Mutational analysis of a minibinder against a HutD-family protein

The target was a HutD-family protein from Amnibacterium flavum, possibly a single domain of it.

Target sequence: MRFDDYVVMGWANGLGETREIRRSPAEGVFDWRLSMATVTGPAPFSPFDGVTRTLAVVAGGALDLTVDGVVSRLEVGGPAFEFSGGSPAHATPVGEPVLDLNLMVRGRLSGSIHPVQGRVAPGDGISFLVSLDTSMKTPYGELGLLDAVEVHRTFDCAGSGYLVRIAG

Starting binder sequence: MPLFSHTPDDEREARRLLRRNYPGLSEREIDRLVEIARRVTGYERREARRILRREARRAGISEGAVDFFWILLFRR

This is the structural model for those sequences.
Amino acid sequence: MRFDDYVVMGWANGLGETREIRRSPAEGVFDWRLSMATVTGPAPFSPFDGVTRTLAVVAGGALDLTVDGVVSRLEVGGPAFEFSGGSPAHATPVGEPVLDLNLMVRGRLSGSIHPVQGRVAPGDGISFLVSLDTSMKTPYGELGLLDAVEVHRTFDCAGSGYLVRIAG
Amino acid sequence: MPLFSHTPDDEREARRLLRRNYPGLSEREIDRLVEIARRVTGYERREARRILRREARRAGISEGAVDFFWILLFRR
């Protein structure tokens, strides 16, 4: 999957844009959804009942994520933050706009986002590698910046990325 | 203070991503964004961003496209 294949949708509140990488099922109510969003100013998250969200920052500055009144700072390429989609949440860029990576999983599915460099190992379910480099060579081809590929085996590659895992 | 810089690889990827994500931008508008970014290399990062946003606005380029372009060049 290339970044240019992502489906772009504006936020209902007009404060950002979402780029859907993949969902399952492809239509209707999703079991899981992987997306990116541009955050240029303080923005609330729409609630999603029964959903667990995991958020990471893939480009730009830092992002202050407030969930249930508690602030956590997310940085590019740093640890992701998991929270309930039903919780009151909002995000505030710290001086610079950001692009975030968002995973939503429903029900008993579990999801994670982890920074990786050098070694990429898929989970038991479905896994994606998101490139944070301008060129990342993989067994599936070369990834440009923010491209994603489904990962089916362990491999070594130079560069930095986020490994997304979904299992259930 | 952090200084603004970017590479030819950054420019290539930013152009690719702008074309795909903002199909209403002309090649001339994308060239303008890259031209401004090259001109502000070595500036303090806040000032570089301020100049980019100002000059892009004068050229009629949407704030969304400018912010997206800035994010892609700033990610390093």

All structures and binding outcomes are computational predictions, and none has been measured experimentally.

The first variant carried Asn21Phe in binder helix 1 and was expected to be a stronger binder. Asn21 had packed against target Phe3 and Arg19 and hydrogen-bonded to the latter. Phe21 kept packing against Arg19, formed a backbone hydrogen bond with it and reached target Tyr6, Met36 and Leu146. Burying a ring among these largely nonpolar side chains probably outweighed the loss of contact with Phe3. This became the working design.

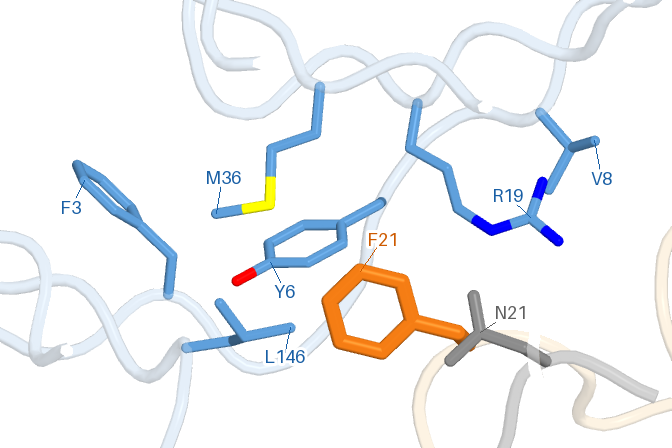
Asn21Phe near target Tyr6, Arg19, Met36 and Leu146, with the old side chain gray, the new one orange and target residues blue. Throughout, dashed lines are the polar contacts of just the one model drawn; some don't hold up in repeat predictions, and the text doesn't count them.

With Phe21Tyr, predicted affinity decreased. Tyrosine still lay against target Tyr6 and Arg19 but lost Met36, Leu146 and the backbone hydrogen bond, suggesting that its hydroxyl was poorly accommodated among the nonpolar residues. Phe21 was retained.

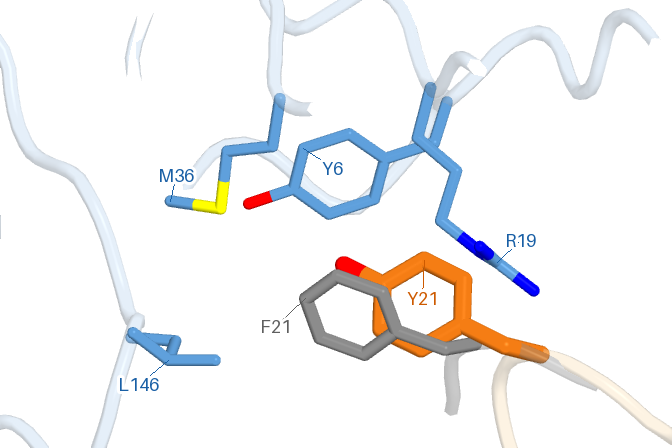
Phe21Tyr with target Tyr6, Arg19, Met36 and Leu146.

Glu13Ala, Arg49Phe and Gly64Ala, in helices 1, 3 and 4 respectively, were together computed to be favorable. Ala13 kept glutamate's packing on target Thr134 and Leu145 without its hydrogen bond to the Leu145 backbone. Phe49 replaced a charged side chain against target Pro97, while position 64 still only grazed target Glu17. Binder Asp67, Phe68 and Leu72 gained packing on target Pro97, Leu146 and Leu145, respectively. Better nonpolar packing and alanine's helical preference may both have helped, but no mutation could be credited individually. All three entered the working design.

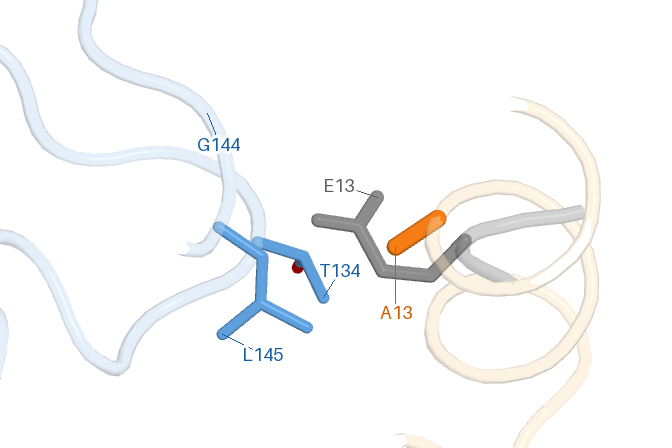
Glu13Ala with target Thr134, Gly144 and Leu145.

Arg46Leu, in helix 3, left computed binding essentially unchanged. Arginine had only skimmed target Gly95 and Glu96, and leucine packed against Glu96, perhaps gaining little from a charged partner. The mutation was not kept.

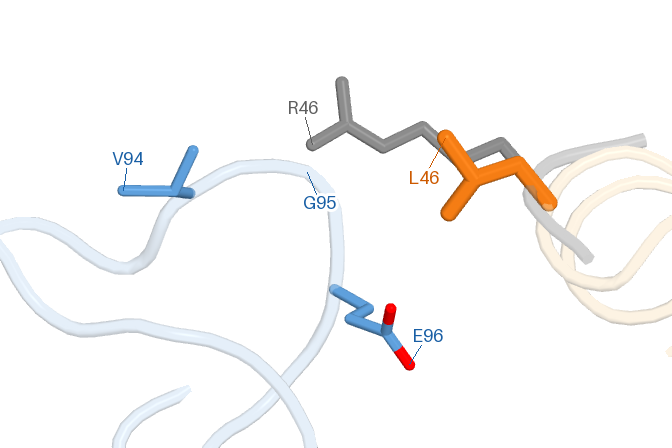
Arg46Leu with target Val94, Gly95 and Glu96.

Trp70Tyr, in helix 4, increased predicted affinity. Like tryptophan, tyrosine hydrogen-bonded to target Glu96 and packed on Glu96 and Pro97. Binder Arg46 now also formed a salt bridge with Glu96, so the smaller ring may have allowed a better arrangement around this carboxylate. Tyr70 joined the working design.

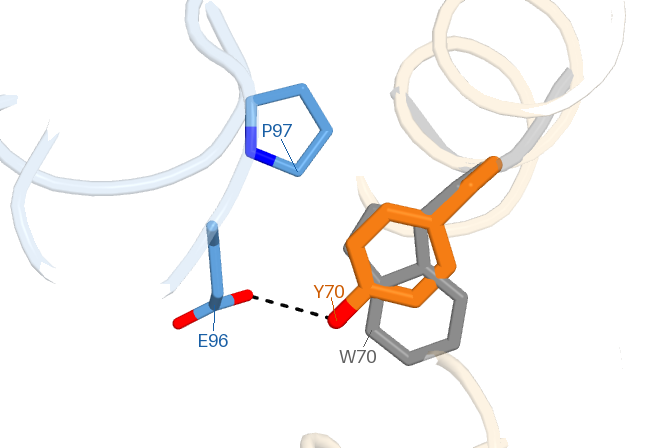
Trp70Tyr with target Glu96 and Pro97.

Val40Ile, in helix 2, was computed to be neutral. Neither residue made persistent contact with the target, consistent with a conservative exchange away from the interface. Val40 stayed.

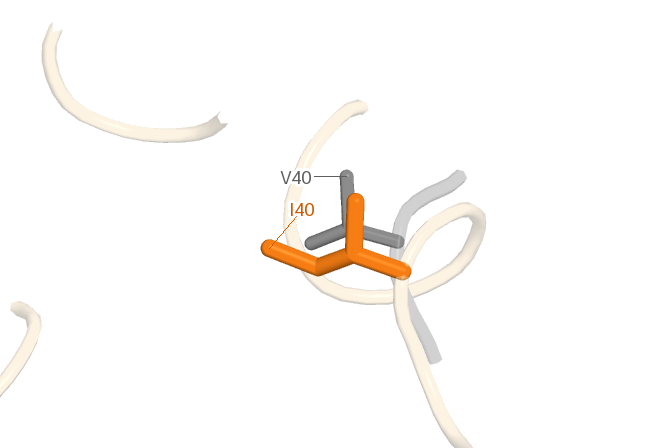
Val40Ile, with no target residue near enough to be drawn.

The Phe68Met variant was expected to be a much weaker binder. From helix 4, phenylalanine had packed against target Arg19, Thr38 and Leu146, whereas methionine merely brushed Arg19, Thr38 and Leu99. Binder Leu72 also lost target Leu145. A flexible chain apparently could not fill the space occupied by the broad ring, and Phe68 was kept.

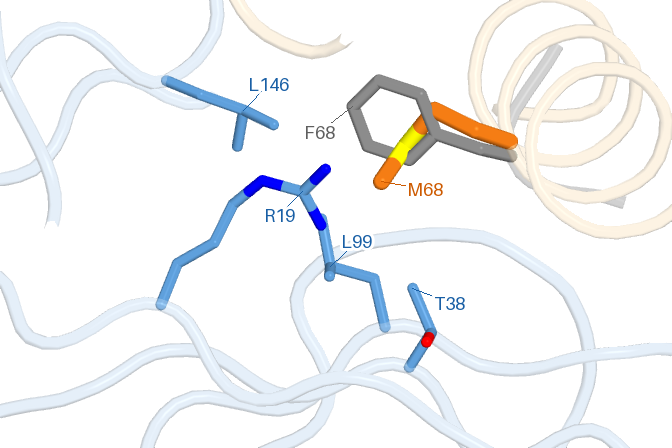
Phe68Met with target Arg19, Thr38, Leu99 and Leu146.

When Arg46Leu, Phe68Met and Tyr70Trp were combined, computed binding went down sharply. Leu46 lacked arginine's salt bridge to target Glu96 and its hydrogen bond to the Val94 backbone. Met68 again made only marginal contact, and Trp70 kept the hydrogen bond to Glu96 but no longer packed on it. Phe68Met alone had been predicted to be very costly and could account for much of the decline. None was adopted.

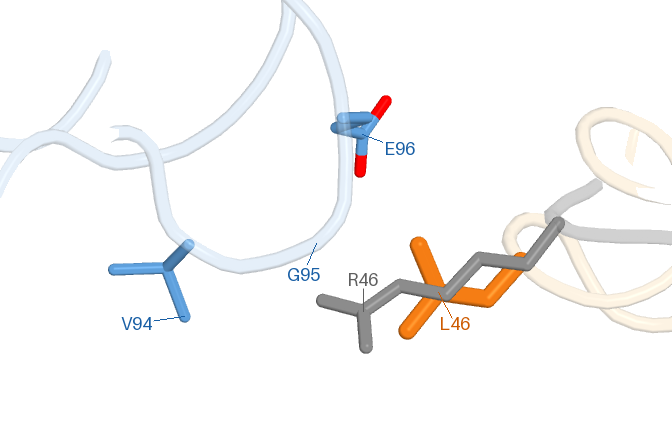
Arg46Leu with target Val94, Gly95 and Glu96.

Ser62Asp, in the loop before helix 4, was computed to be strongly unfavorable and was rejected. Neither side chain touched the target consistently, so direct contacts did not explain the result. Binder Leu17, Phe21 and Tyr22 lost packing on target Leu146, Tyr6 and Glu17, respectively, possibly because the binder shifted.

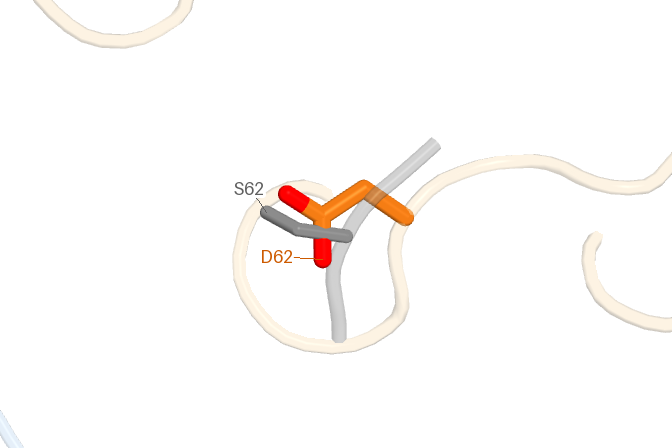
Ser62Asp, with no target residue within drawing range.

For Ile36Val together with Arg46Leu and Tyr70Trp, predicted affinity decreased. Position 36, in helix 2, remained off the interface. Leu46 again gave up the polar bonds to target Val94 and Glu96, and Trp70 lost packing on Glu96. The result agreed with the earlier preference for Tyr70, although the contributions could not be separated. The working design was unchanged.

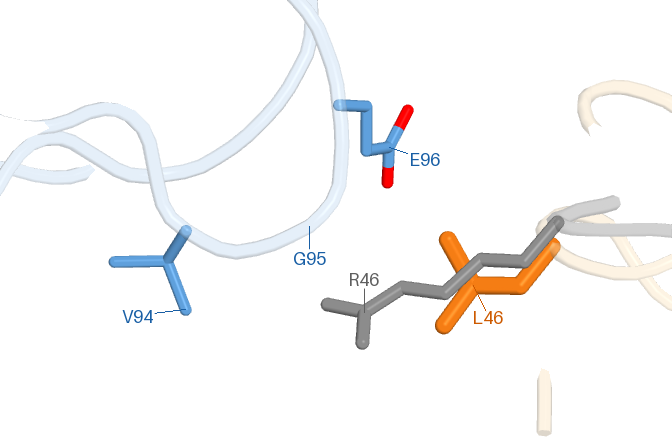
Arg46Leu beside target Val94, Gly95 and Glu96.

Asp9Arg, in helix 1, made computed binding fall steeply. Both residues packed on target Thr134, but binder Ala13 lost target Leu145 and binder Phe21 lost target Val8. The local contact offered no explanation, though a positive charge near the start of a helix can destabilize it. Asp9 was retained.

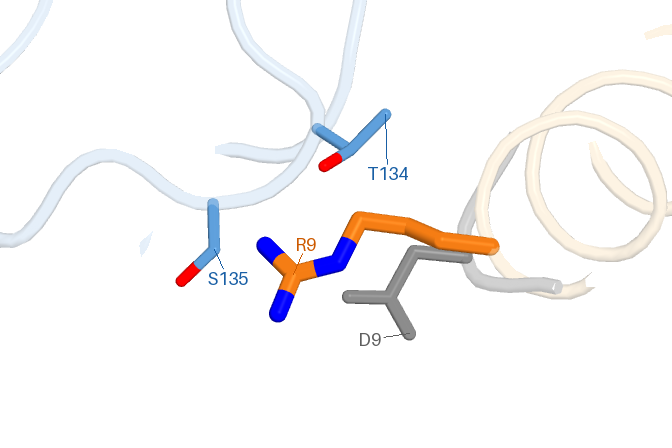
Asp9Arg with target Thr134 and Ser135.

Arg16Pro greatly decreased predicted affinity and was discarded. Arg16, in helix 1, had formed a salt bridge with target Asp147 and a hydrogen bond to the Leu145 backbone, while proline made no lasting contact. Proline probably also distorted the helix, as binder Asp9, Ala13 and Arg20 all lost interactions.

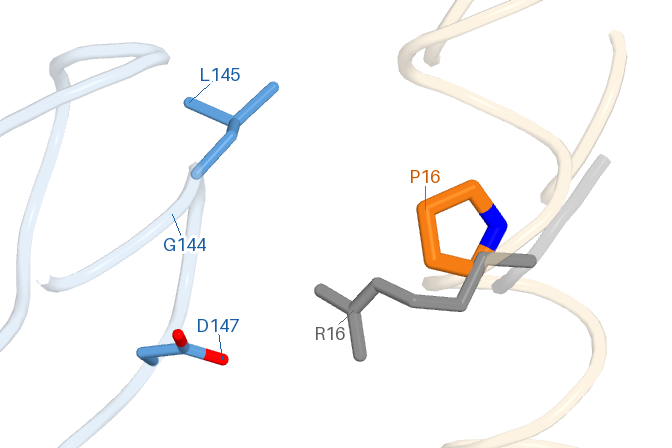
Arg16Pro with target Gly144, Leu145 and Asp147.

A variant with Asp9Asn, Ala64Gly and Asp67Glu was expected to be a far weaker binder. Asn9 lost contact with target Thr134, and Gly64 lay only loosely near target Glu17 and Arg19. In helix 4, Glu67 kept aspartate's packing on target Thr40 but not on Pro97. Lost packing and a more flexible helix were plausible causes, with no single mutation clearly responsible. None was carried forward.

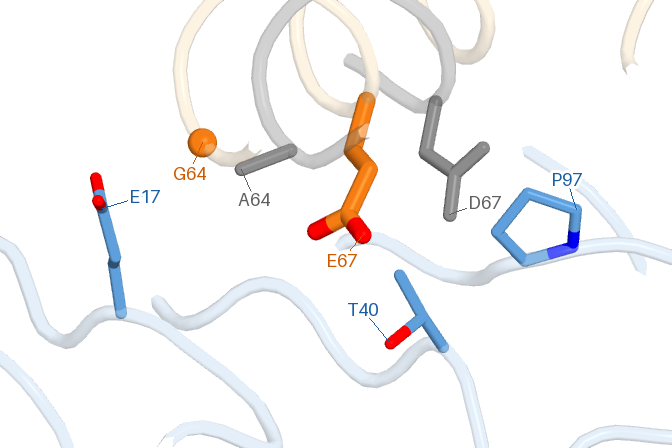
Asp67Glu and Ala64Gly with target Glu17, Thr40 and Pro97.

Computed binding dropped markedly with Arg45Ala. From helix 3, arginine had packed against target Glu96, formed a salt bridge with it and hydrogen-bonded to the Gly60 backbone. Alanine did none of this, suggesting that both length and positive charge mattered. Arg45 remained.

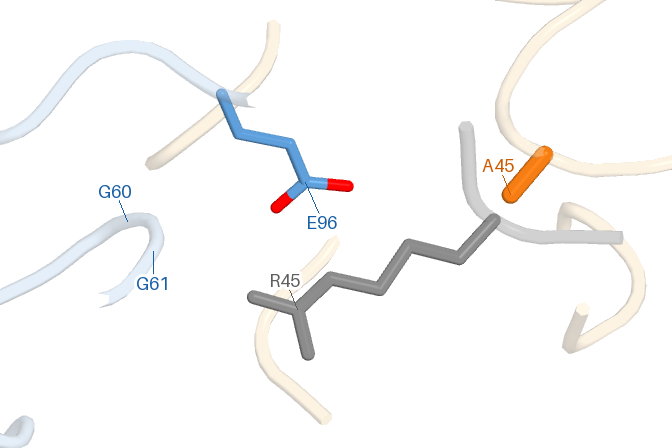
Arg45Ala with target Gly60, Gly61 and Glu96.

Arg20Asp, in helix 1, was computed to be highly unfavorable. Arginine had packed on target Asp4 and hydrogen-bonded to its backbone. Aspartate kept the packing but lost the bond and brought two negative charges close together, probably causing repulsion. Arg20 was kept.

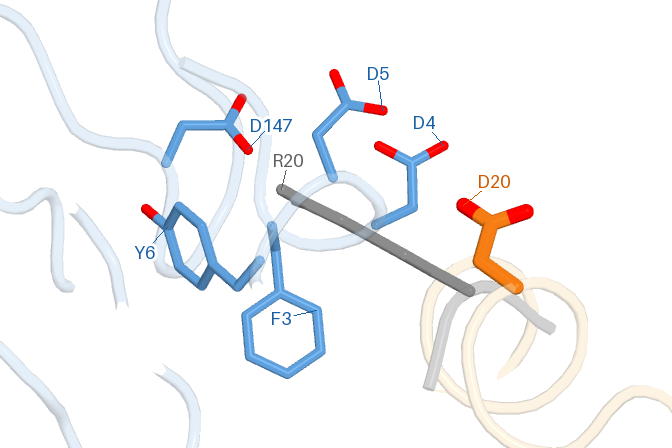
Arg20Asp with target Phe3, Asp4, Asp5, Tyr6 and Asp147.

With Asp10Met, also in helix 1, predicted affinity decreased substantially. Both residues barely reached target Thr134, leaving the size of the effect unexplained locally. Farther away, binder Phe21 lost target Val8, and binder Arg46 lost its Val94 hydrogen bond and Glu96 packing. The mutation was dropped.

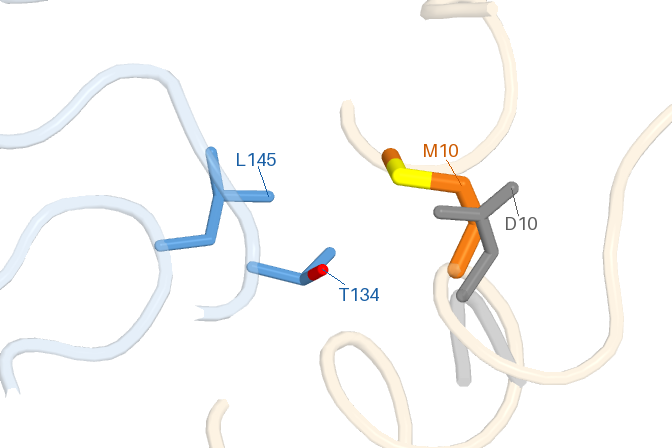
Asp10Met with target Thr134 and Leu145.

The Leu72Tyr variant, altered in helix 4, was expected to be a much weaker binder. Leucine had rested against target Leu145 and Leu146. No reliable bound arrangement emerged with tyrosine, so crowding by its larger, more polar side chain was only a possible explanation. Leu72 stayed.

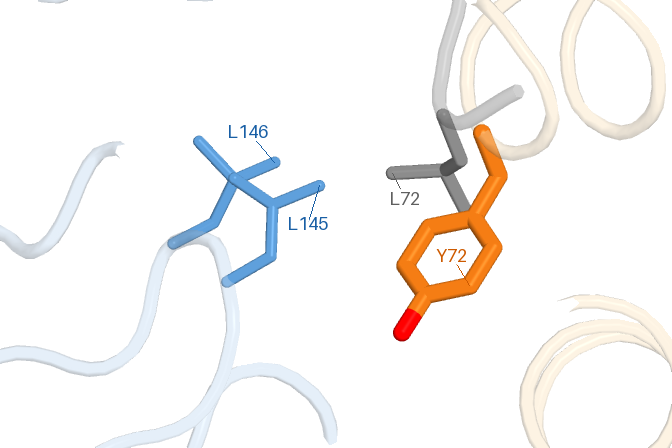
Leu72Tyr with target Leu145 and Leu146.

Combining Leu17Ile, Arg20Asn and Ala64Asp sent computed binding far down. Ile17 preserved leucine's packing on target Leu145 and Leu146, but Asn20 lost contact with target Asp4. Asp64 grazed target Thr40 instead of Glu17, and binder Tyr22 lost its hydrogen bond and packing with Glu17. Removing Arg20 and adding negative charge near an acidic surface may both have contributed. This variant was not adopted.

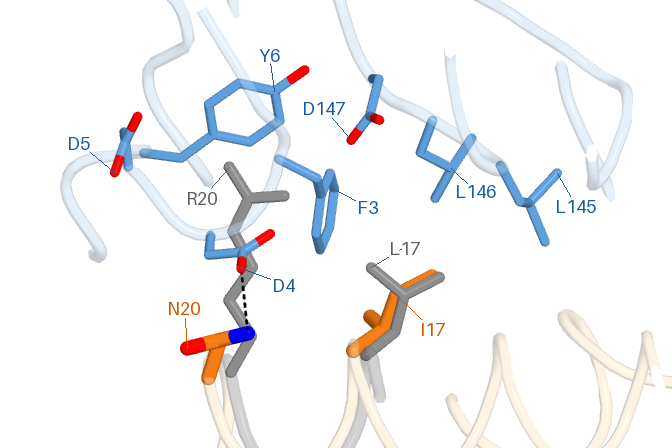
Arg20Asn and Leu17Ile with target Asp4, Tyr6, Leu145, Leu146 and Asp147.

The best design overall carried Glu13Ala, Asn21Phe, Arg49Phe, Gly64Ala and Trp70Tyr. Its interface was modeled with confidence, and it was expected to be a much stronger binder than the starting design.

Final binder sequence: MPLFSHTPDDERAARRLLRRFYPGLSEREIDRLVEIARRVTGYERREAFRILRREARRAGISEAAVDFFYILLFRR

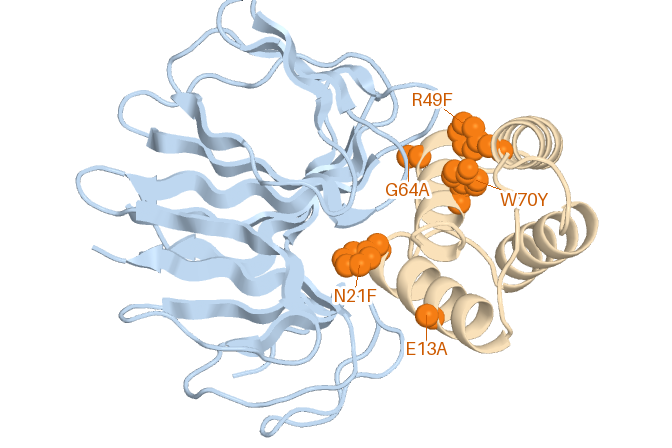
The final complex, with the target pale blue, the binder pale orange and side chains that differ from the start shown as orange spheres.

The predictions favored a nonpolar center, with binder Phe21 against target Tyr6, Val8 and Arg19, Phe68 against target Arg19, Thr38 and Leu146, and Leu72 against target Leu145 and Leu146. Binder Leu17 and Ile71 extended this packing, although neither was tested alone. Around the center, the models favored binder arginines at 16, 20 and 45, facing target Asp147, Asp4 and Glu96, respectively. Binder Tyr70, supported by Arg46, suited target Glu96 and Pro97, while Ala13, Phe49 and Ala64 were favorable as a set.

The predictions argued against tyrosine at binder positions 21 and 72, methionine at 68, proline at 16, alanine at 45 and a negative charge facing target Asp4. They also favored keeping binder Asp9, Asp10 and Ser62, where the substitutions tried were costly despite little or no direct contact with the target.